Mutating a minibinder against a Croceibacterium DUF3617 family protein

The target was a DUF3617 family protein from Croceibacterium, possibly a single domain of it.

Target sequence: MQRLIAVLALTALAGCEGKKPDDEAILAQAEKLATPLPGLYRSTTTFEGYDLPNADGEDARIVRDRLAGLDPQVREFCLTPAEGGFRDMLKSMQDGDCTIERFTTRRRALDAQMHCAMKAGGTSTVKMTGTADPVSSQIRLDIDQLSDGIPGGQARLTIAIANERTGDCPQDAATP

Starting binder sequence: ENFEEFAFQVFNLILEFIEILIERRAKKKDKDNDKDKEKRRELLKDNLKQAKKIAFFLFLFLGRHSPQ

Predicted structure:
Amino acid sequence: MQRLIAVLALTALAGCEGKKPDDEAILAQAEKLATPLPGLYRSTTTFEGYDLPNADGEDARIVRDRLAGLDPQVREFCLTPAEGGFRDMLKSMQDGDCTIERFTTRRRALDAQMHCAMKAGGTSTVKMTGTADPVSSQIRLDIDQLSDGIPGGQARLTIAIANERTGDCPQDAATP
Amino acid sequence: ENFEEFAFQVFNLILEFIEILIERRAKKKDKDNDKDKEKRRELLKDNLKQAKKIAFFLFLFLGRHSPQ
Repeated sequence: MQRLIAVLALTALAGCEGKKPDDEAILAQAEKLATPLPGLYRSTTTFEGYDLPNADGEDARIVRDRLAGLDPQVREFCLTPAEGGFRDMLKSMQDGDCTIERFTTRRRALDAQMHCAMKAGGTSTVKMTGTADPVSSQIRLDIDQLSDGIPGGQARLTIAIANERTGDCPQDAATP
Repeated sequence: ENFEEFAFQVFNLILEFIEILIERRAKKKDKDNDKDKEKRRELLKDNLKQAKKIAFFLFLFLGRHSPQ
């Protein structure tokens, strides 16, 4: 009985730390997502929004009209089996300016957020939401950037990325 | 590295729009020419660093459940 009380008291004290996940929690959440099949993928990027909420209306309109004229960008990439190293990459990503604030998964869906401090004293918040199955994925990026270099001090960008497996990787795609 | 190309394109678009708006402000008699150039340069450096971080962020999603 005394040992159970002491354990509860220790866990209560430890519960004062922040809500940001550590690397092990992020990796555990990532492993819950559907494992995609290796192969050749077609990736389509659509720029769905770009606005300057604190700029004058003419600046906001010019940006919006330029975005409406952009076609989706289509690229291909070859997905190979995982070799490990995600822990090192996660560490490298959070080395310095950026921190993952949230990384949660539910069935085939992800909800994640990264916050980056910029050298000019501004910030960038990247929210990533999406779904995935073994042959496809859909990702939405919401980027909110605060900087003195931006008209009005703030820009918001919305990007959709759709990936679809189209076949096997080419054998002659041995690129550096 | 494939995922770095995705993030690089995102930030190139951000930089393009910012440059368009800064140029437009110069035409509208905004007299902060040297300050605007310096702020653009700082923003460009920050955005290039951010492109790598966003690529890694995408890679955690795509690489972990979409093996490399």

The structures and binding effects described here came from computation, so they are plausible estimates and not measurements.

The first variant, p.Phe17Arg, was predicted to bind more weakly than the starting design, which remained the reference. In the binder's first helix, Phe17 had rested against target Tyr50, Arg66 and Leu67. The variant could not be docked with confidence, but a positive charge probably suited this largely nonpolar patch, with its own arginine, poorly.

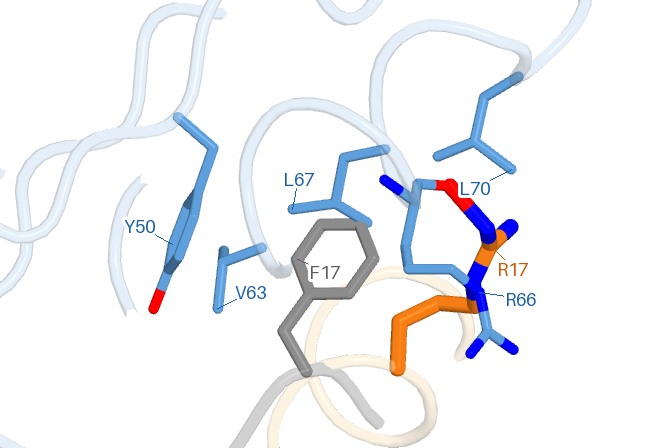
The p.Phe17Arg site near target Tyr50, Arg66 and Leu67, with the old side chain gray, the new one orange and target residues blue. Here and below, any dashes link polar atoms that lie close in one sampled model; only those that persist from model to model count as bonds in the text.

The mutation p.His65Gln, in the binder's C-terminal tail, was predicted to be neutral and was not kept. Histidine had only grazed target Thr35, whereas glutamine met Pro36, Leu79 and Pro81 and hydrogen-bonded to the Ala82 backbone. Contacts lost along the first helix may have offset these gains.

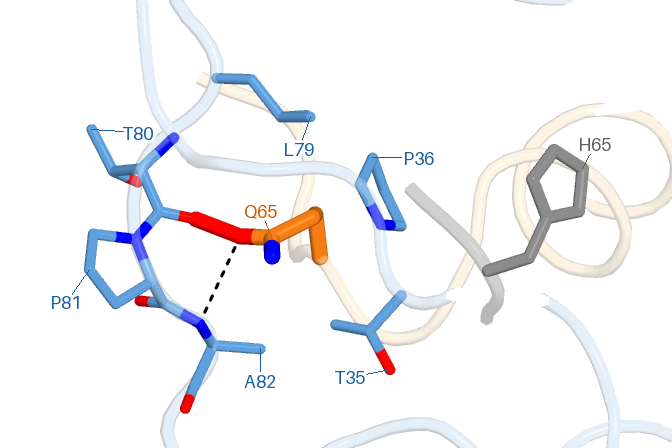
The p.His65Gln site near target Thr35, Pro36, Leu79 and Ala82, with the old binder overlaid on the new pose.

Together, p.Phe11Tyr and p.Gln50Asp ranked lower than the reference and were dropped. Binder Phe11 had brushed target Gln145, and Gln50, in the second helix, had lain against target Cys116. No reliable complex emerged. Burying an aspartate could have been costly, but the two effects could not be separated.

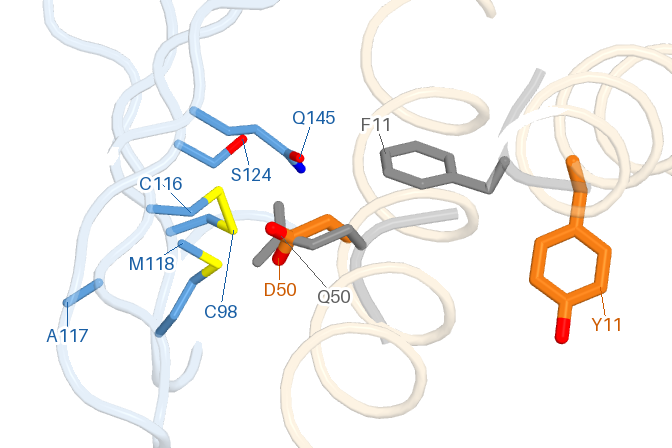
The p.Phe11Tyr and p.Gln50Asp sites with target Cys116, Met118 and Gln145.

The pair p.Arg24Tyr and p.Gln68Asn scored level with the reference, which stayed in place. Tyrosine gave up the arginine's salt bridges to target Glu58 and Asp59 but hydrogen-bonded to Asp59 and still touched Ile62. Binder Lys28 gained a salt bridge to Asp59, perhaps compensating. Residue 68 only skimmed the target in either form.

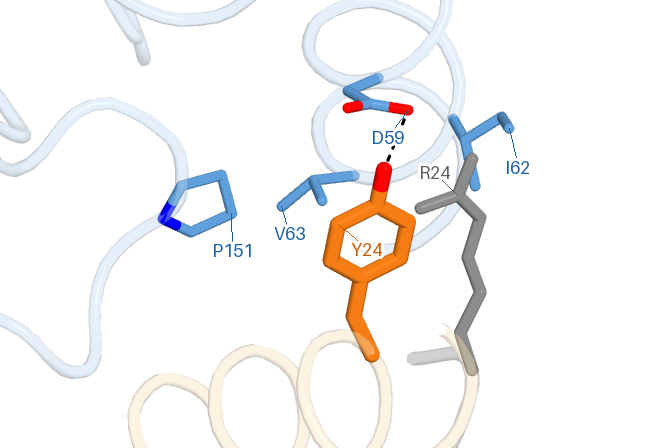
The p.Arg24Tyr site with target Asp59 and Ile62, the old binder superimposed on the new pose.

With p.Gln9Asn, the binder was predicted to bind more tightly, and this variant became the reference. The shorter amide lost a hydrogen bond to target Arg75 but lay against both Gln73 and Arg75. Binder Val10 now reached target Ile161, and binder Ile14 reached Ile143 and Ile159, suggesting that the helix had settled better onto the target's hydrophobic strands.

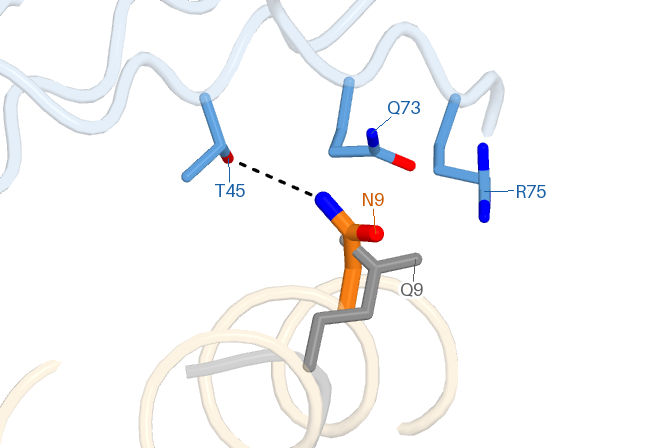
The p.Gln9Asn site with target Gln73 and Arg75, the old binder overlaid on the new pose.

The substitution p.Arg24Lys was computed to be unfavorable and was discarded. Arginine had formed a salt bridge with target Asp59 and touched Ile62 and Pro151, while lysine retained only Ile62. Since the earlier tyrosine had also bonded to Asp59, a polar link to that residue seemed to matter more than charge alone.

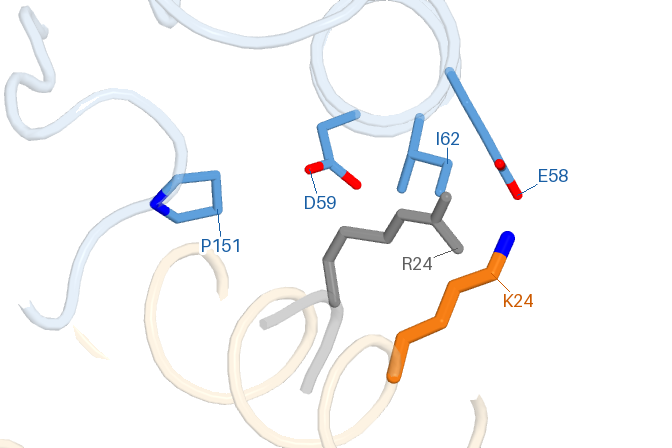
The p.Arg24Lys site with target Asp59, Ile62 and Pro151.

One helical turn along, p.Lys28Ile left predicted binding about the same and was not adopted. Salt bridges to target Asp56 and Asp59 gave way to packing against Asp59 and Pro151. Those ion pairs may have been worth little, as is common where water competes for the charges.

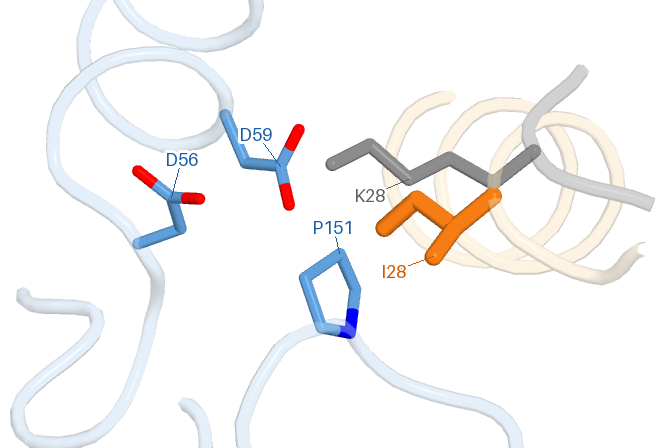
The p.Lys28Ile site with target Asp56, Asp59 and Pro151.

A variant combining p.Glu1Asp and p.Phe61Leu scored below the reference and was set aside. Binder Glu1 had shared a backbone hydrogen bond with target Cys78, and Phe61 had filled a pocket including target Leu33, Leu110, Met128 and Ile139. The variant's placement was uncertain. Leucine may have underfilled the pocket, although neither mutation was tested alone.

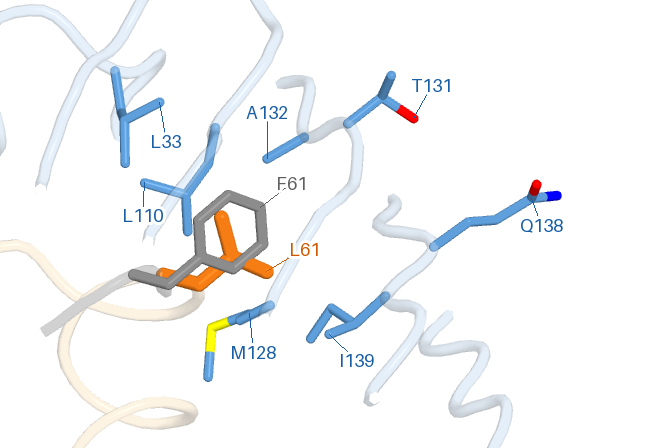
The p.Phe61Leu site with target Leu33, Leu110, Met128 and Ile139.

Next, p.Gln50Ile was predicted to bind far more tightly and became the reference. Glutamine had touched target Met118 and hydrogen-bonded to Ser124, whereas isoleucine nestled against Cys116 and Met118. Binder Leu43 and Ile54 also gained contacts with target Met118 and Leu141, respectively, though binder Phe57 lost some packing. This sulfur-rich, nonpolar patch apparently preferred a hydrocarbon side chain, consistent with the poor showing of the variant containing Asp50.

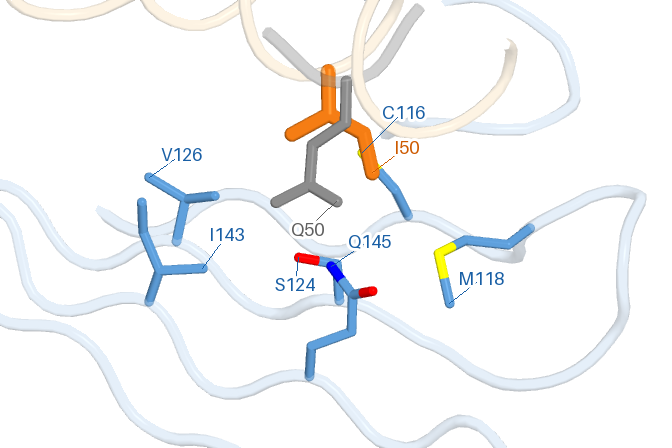
The p.Gln50Ile site with target Cys116, Met118 and Ser124.

The mutation p.Ile22Phe ranked far lower and was rejected. Both side chains made only glancing contact with target Gly149, so local contacts did not explain the drop. Binder Leu13, Phe17 and Leu21 lost touch with target Ile159, Ala155 and Pro151, respectively, hinting that the ring had disturbed the seating of the helix.

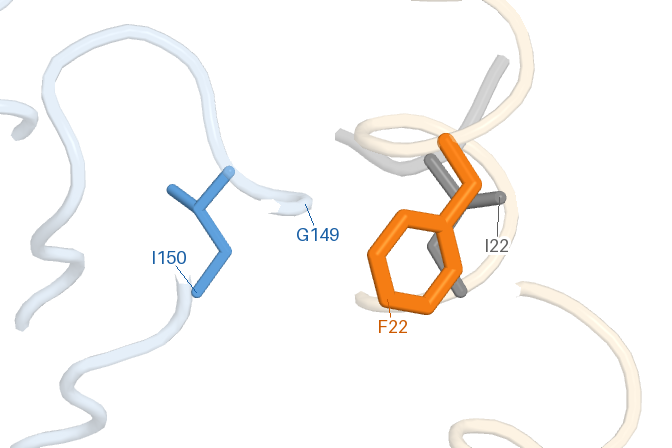
The p.Ile22Phe site with target Gly149 and Ile150.

Introducing p.Asp46Glu with p.Phe57Leu was computed to be strongly unfavorable, leaving the reference unchanged. Asp46 had hydrogen-bonded to the backbone of target Lys119 and Ala120. The longer glutamate kept only the Lys119 bond, and binder Glu42 and Leu43 also lost Ala120. Leu57 retained the ring's contacts with target Met93, Phe103 and Met128, but not Ile100 or Ala112. Either mutation could have been responsible.

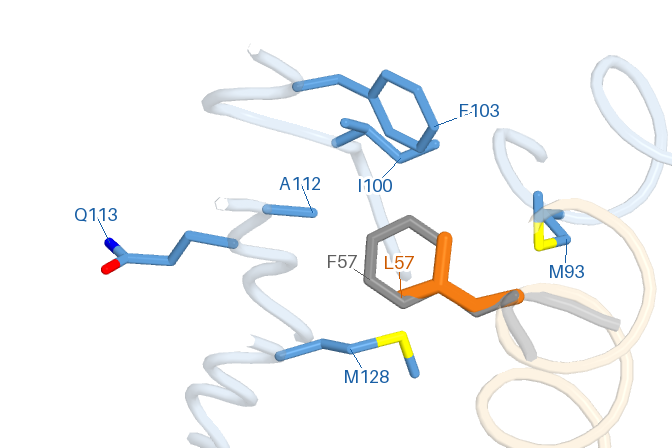
The p.Phe57Leu site with target Met93, Ile100, Phe103 and Met128.

In the tail, p.Ser66Glu was predicted to be neutral and was not retained. Serine had skirted target Ala82 and Glu83, and glutamate merely grazed Gly85, leaving its charge without a partner.

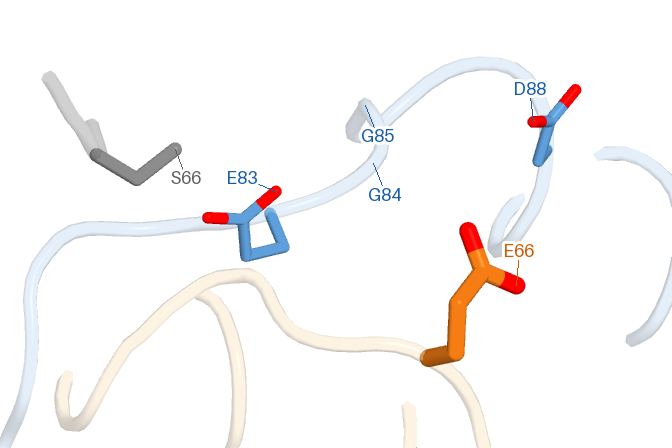
The p.Ser66Glu site near target Glu83 and Gly85, with the old binder superimposed on the new pose.

The combination of p.Ile18Phe and p.Phe57Leu scored above the reference and replaced it. Ile18 had scarcely reached target Gln145, but the larger phenylalanine packed against Ile143 and Gln145. Leu57 sat among target Ile100, Met114 and Met128, and binder Lys49 gained a salt bridge to target Asp95. Neither mutation could be credited alone. Leucine was evidently acceptable at 57 in this setting, which cast suspicion on Glu46 in the earlier pair.

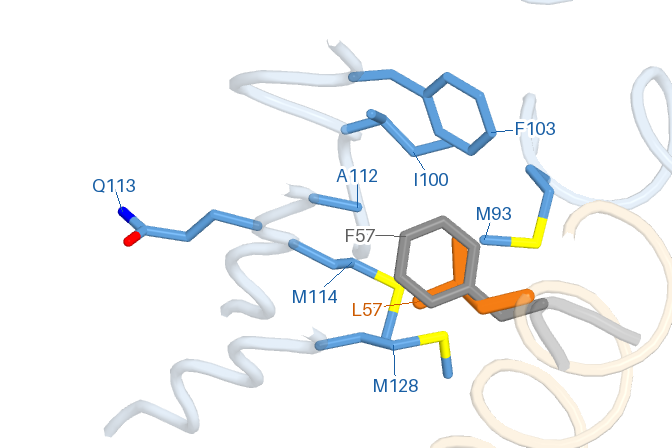
The p.Phe57Leu site with target Ile100, Met114 and Met128.

On this background, p.Phe61Met ranked about equal and was not carried forward. Methionine preserved most of the ring's contacts, including target Leu33, Leu110 and Ile139. Its long, flexible side chain may have reached into the pocket better than leucine could.

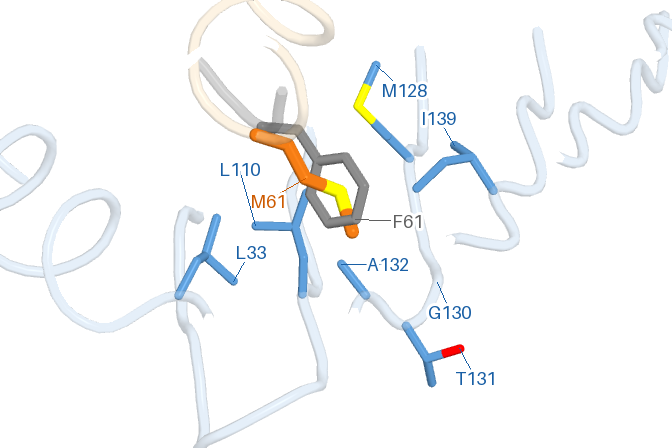
The p.Phe61Met site with target Leu33, Leu110 and Ile139.

Pairing p.Ala7Phe with p.His65Met made no clear difference to predicted binding, so the reference stood. Residue 7 had no stable target contact before or after. Met65 reached target Pro36 and Leu79, where histidine had made no lasting contact, and binder Arg64 engaged target Ala30 and Phe86. Once again, added tail contacts brought no evident gain.

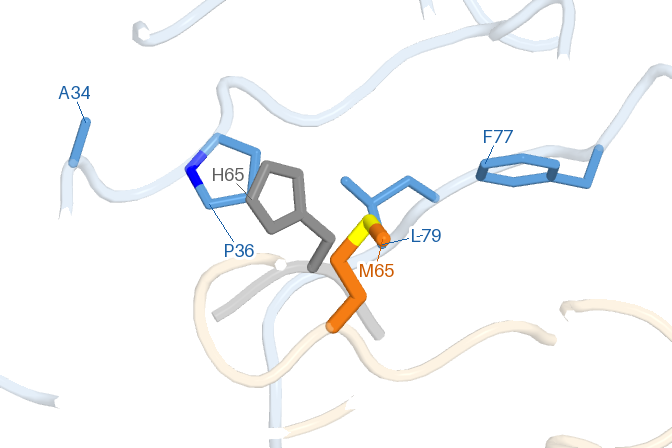
The p.His65Met site with target Pro36 and Leu79.

The variant p.Arg25Ile was predicted to be strongly deleterious and was dropped. Arginine had hydrogen-bonded to the backbone of target Asp148 and lain along Gly149, Ile150 and Pro151. Isoleucine, unable to make that bond, touched Asp59 and Pro151 instead. The binder shifted, and its Asn9, Val10 and Leu13 lost contacts, suggesting that the arginine had anchored the first helix.

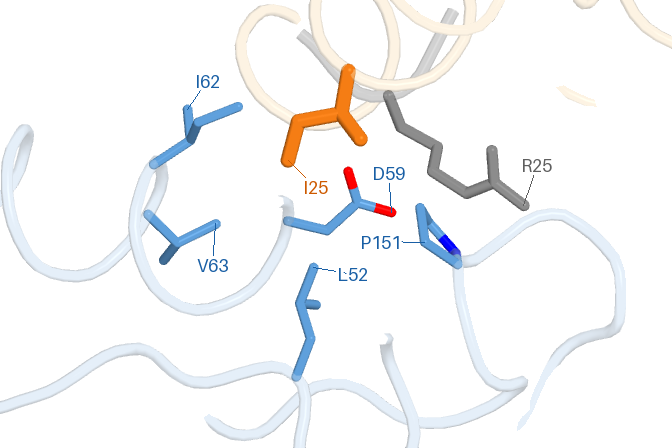
The p.Arg25Ile site with target Asp59 and Pro151, the old binder overlaid on the new pose.

The mutation p.Pro67Val was computed to be neutral and was not kept. Neither residue made persistent contact with the target, as might be expected of a loose tail.

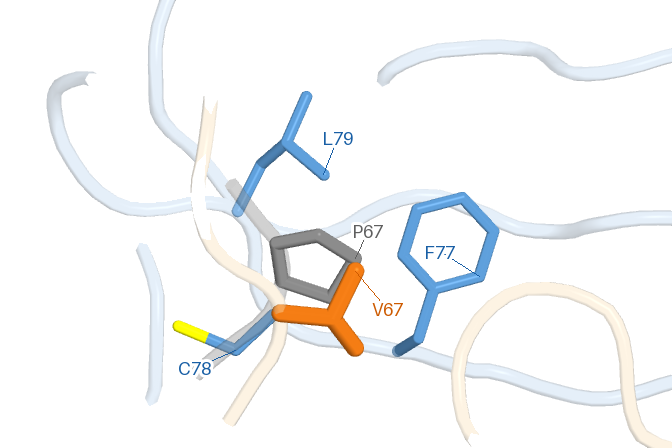
The p.Pro67Val site with target Phe77, Cys78 and Leu79.

The best design overall carried p.Gln9Asn, p.Ile18Phe, p.Gln50Ile and p.Phe57Leu. It ranked far higher than the starting design, and its interface was modelled with confidence.

Final binder sequence: ENFEEFAFNVFNLILEFFEILIERRAKKKDKDNDKDKEKRRELLKDNLKIAKKIAFLLFLFLGRHSPQ

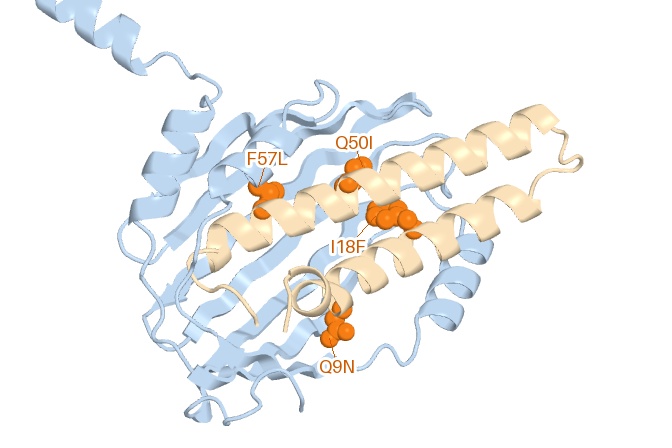
The whole final complex, with the target pale blue, the binder pale orange and side chains that differ from the start as orange spheres.

Taken together, the predictions favored two helices presenting hydrophobic faces to the target's strands and neighboring helices. On the binder's first helix, Val10, Leu13, Ile14, Phe17 and Leu21 covered a surface including target Phe47, Tyr50, Leu67 and Ile159, with Phe18 beside target Ile143. On the second, the clearest gain came from nonpolar Ile50 against target Cys116 and Met118. Binder residues 54, 57 and 58 continued that hydrophobic face, and position 61 accepted phenylalanine or methionine in the pocket by target Leu33, Leu110 and Ile139.

At the rim, the predictions favored precisely placed polar groups on the binder: asparagine over glutamine at 9, a side chain at 24 that bonds to target Asp59, Arg25 against the target Asp148 backbone and, less certainly, Asp46 against the backbone of target Lys119 and Ala120. They argued against arginine at binder position 17, phenylalanine at 22, lysine at 24 and isoleucine at 25. Aspartate at 50, glutamate at 46 and leucine at 61 were suspect, though seen only in pairs. The mutations tried at binder positions 7, 28 and 65 to 68 offered little predicted benefit.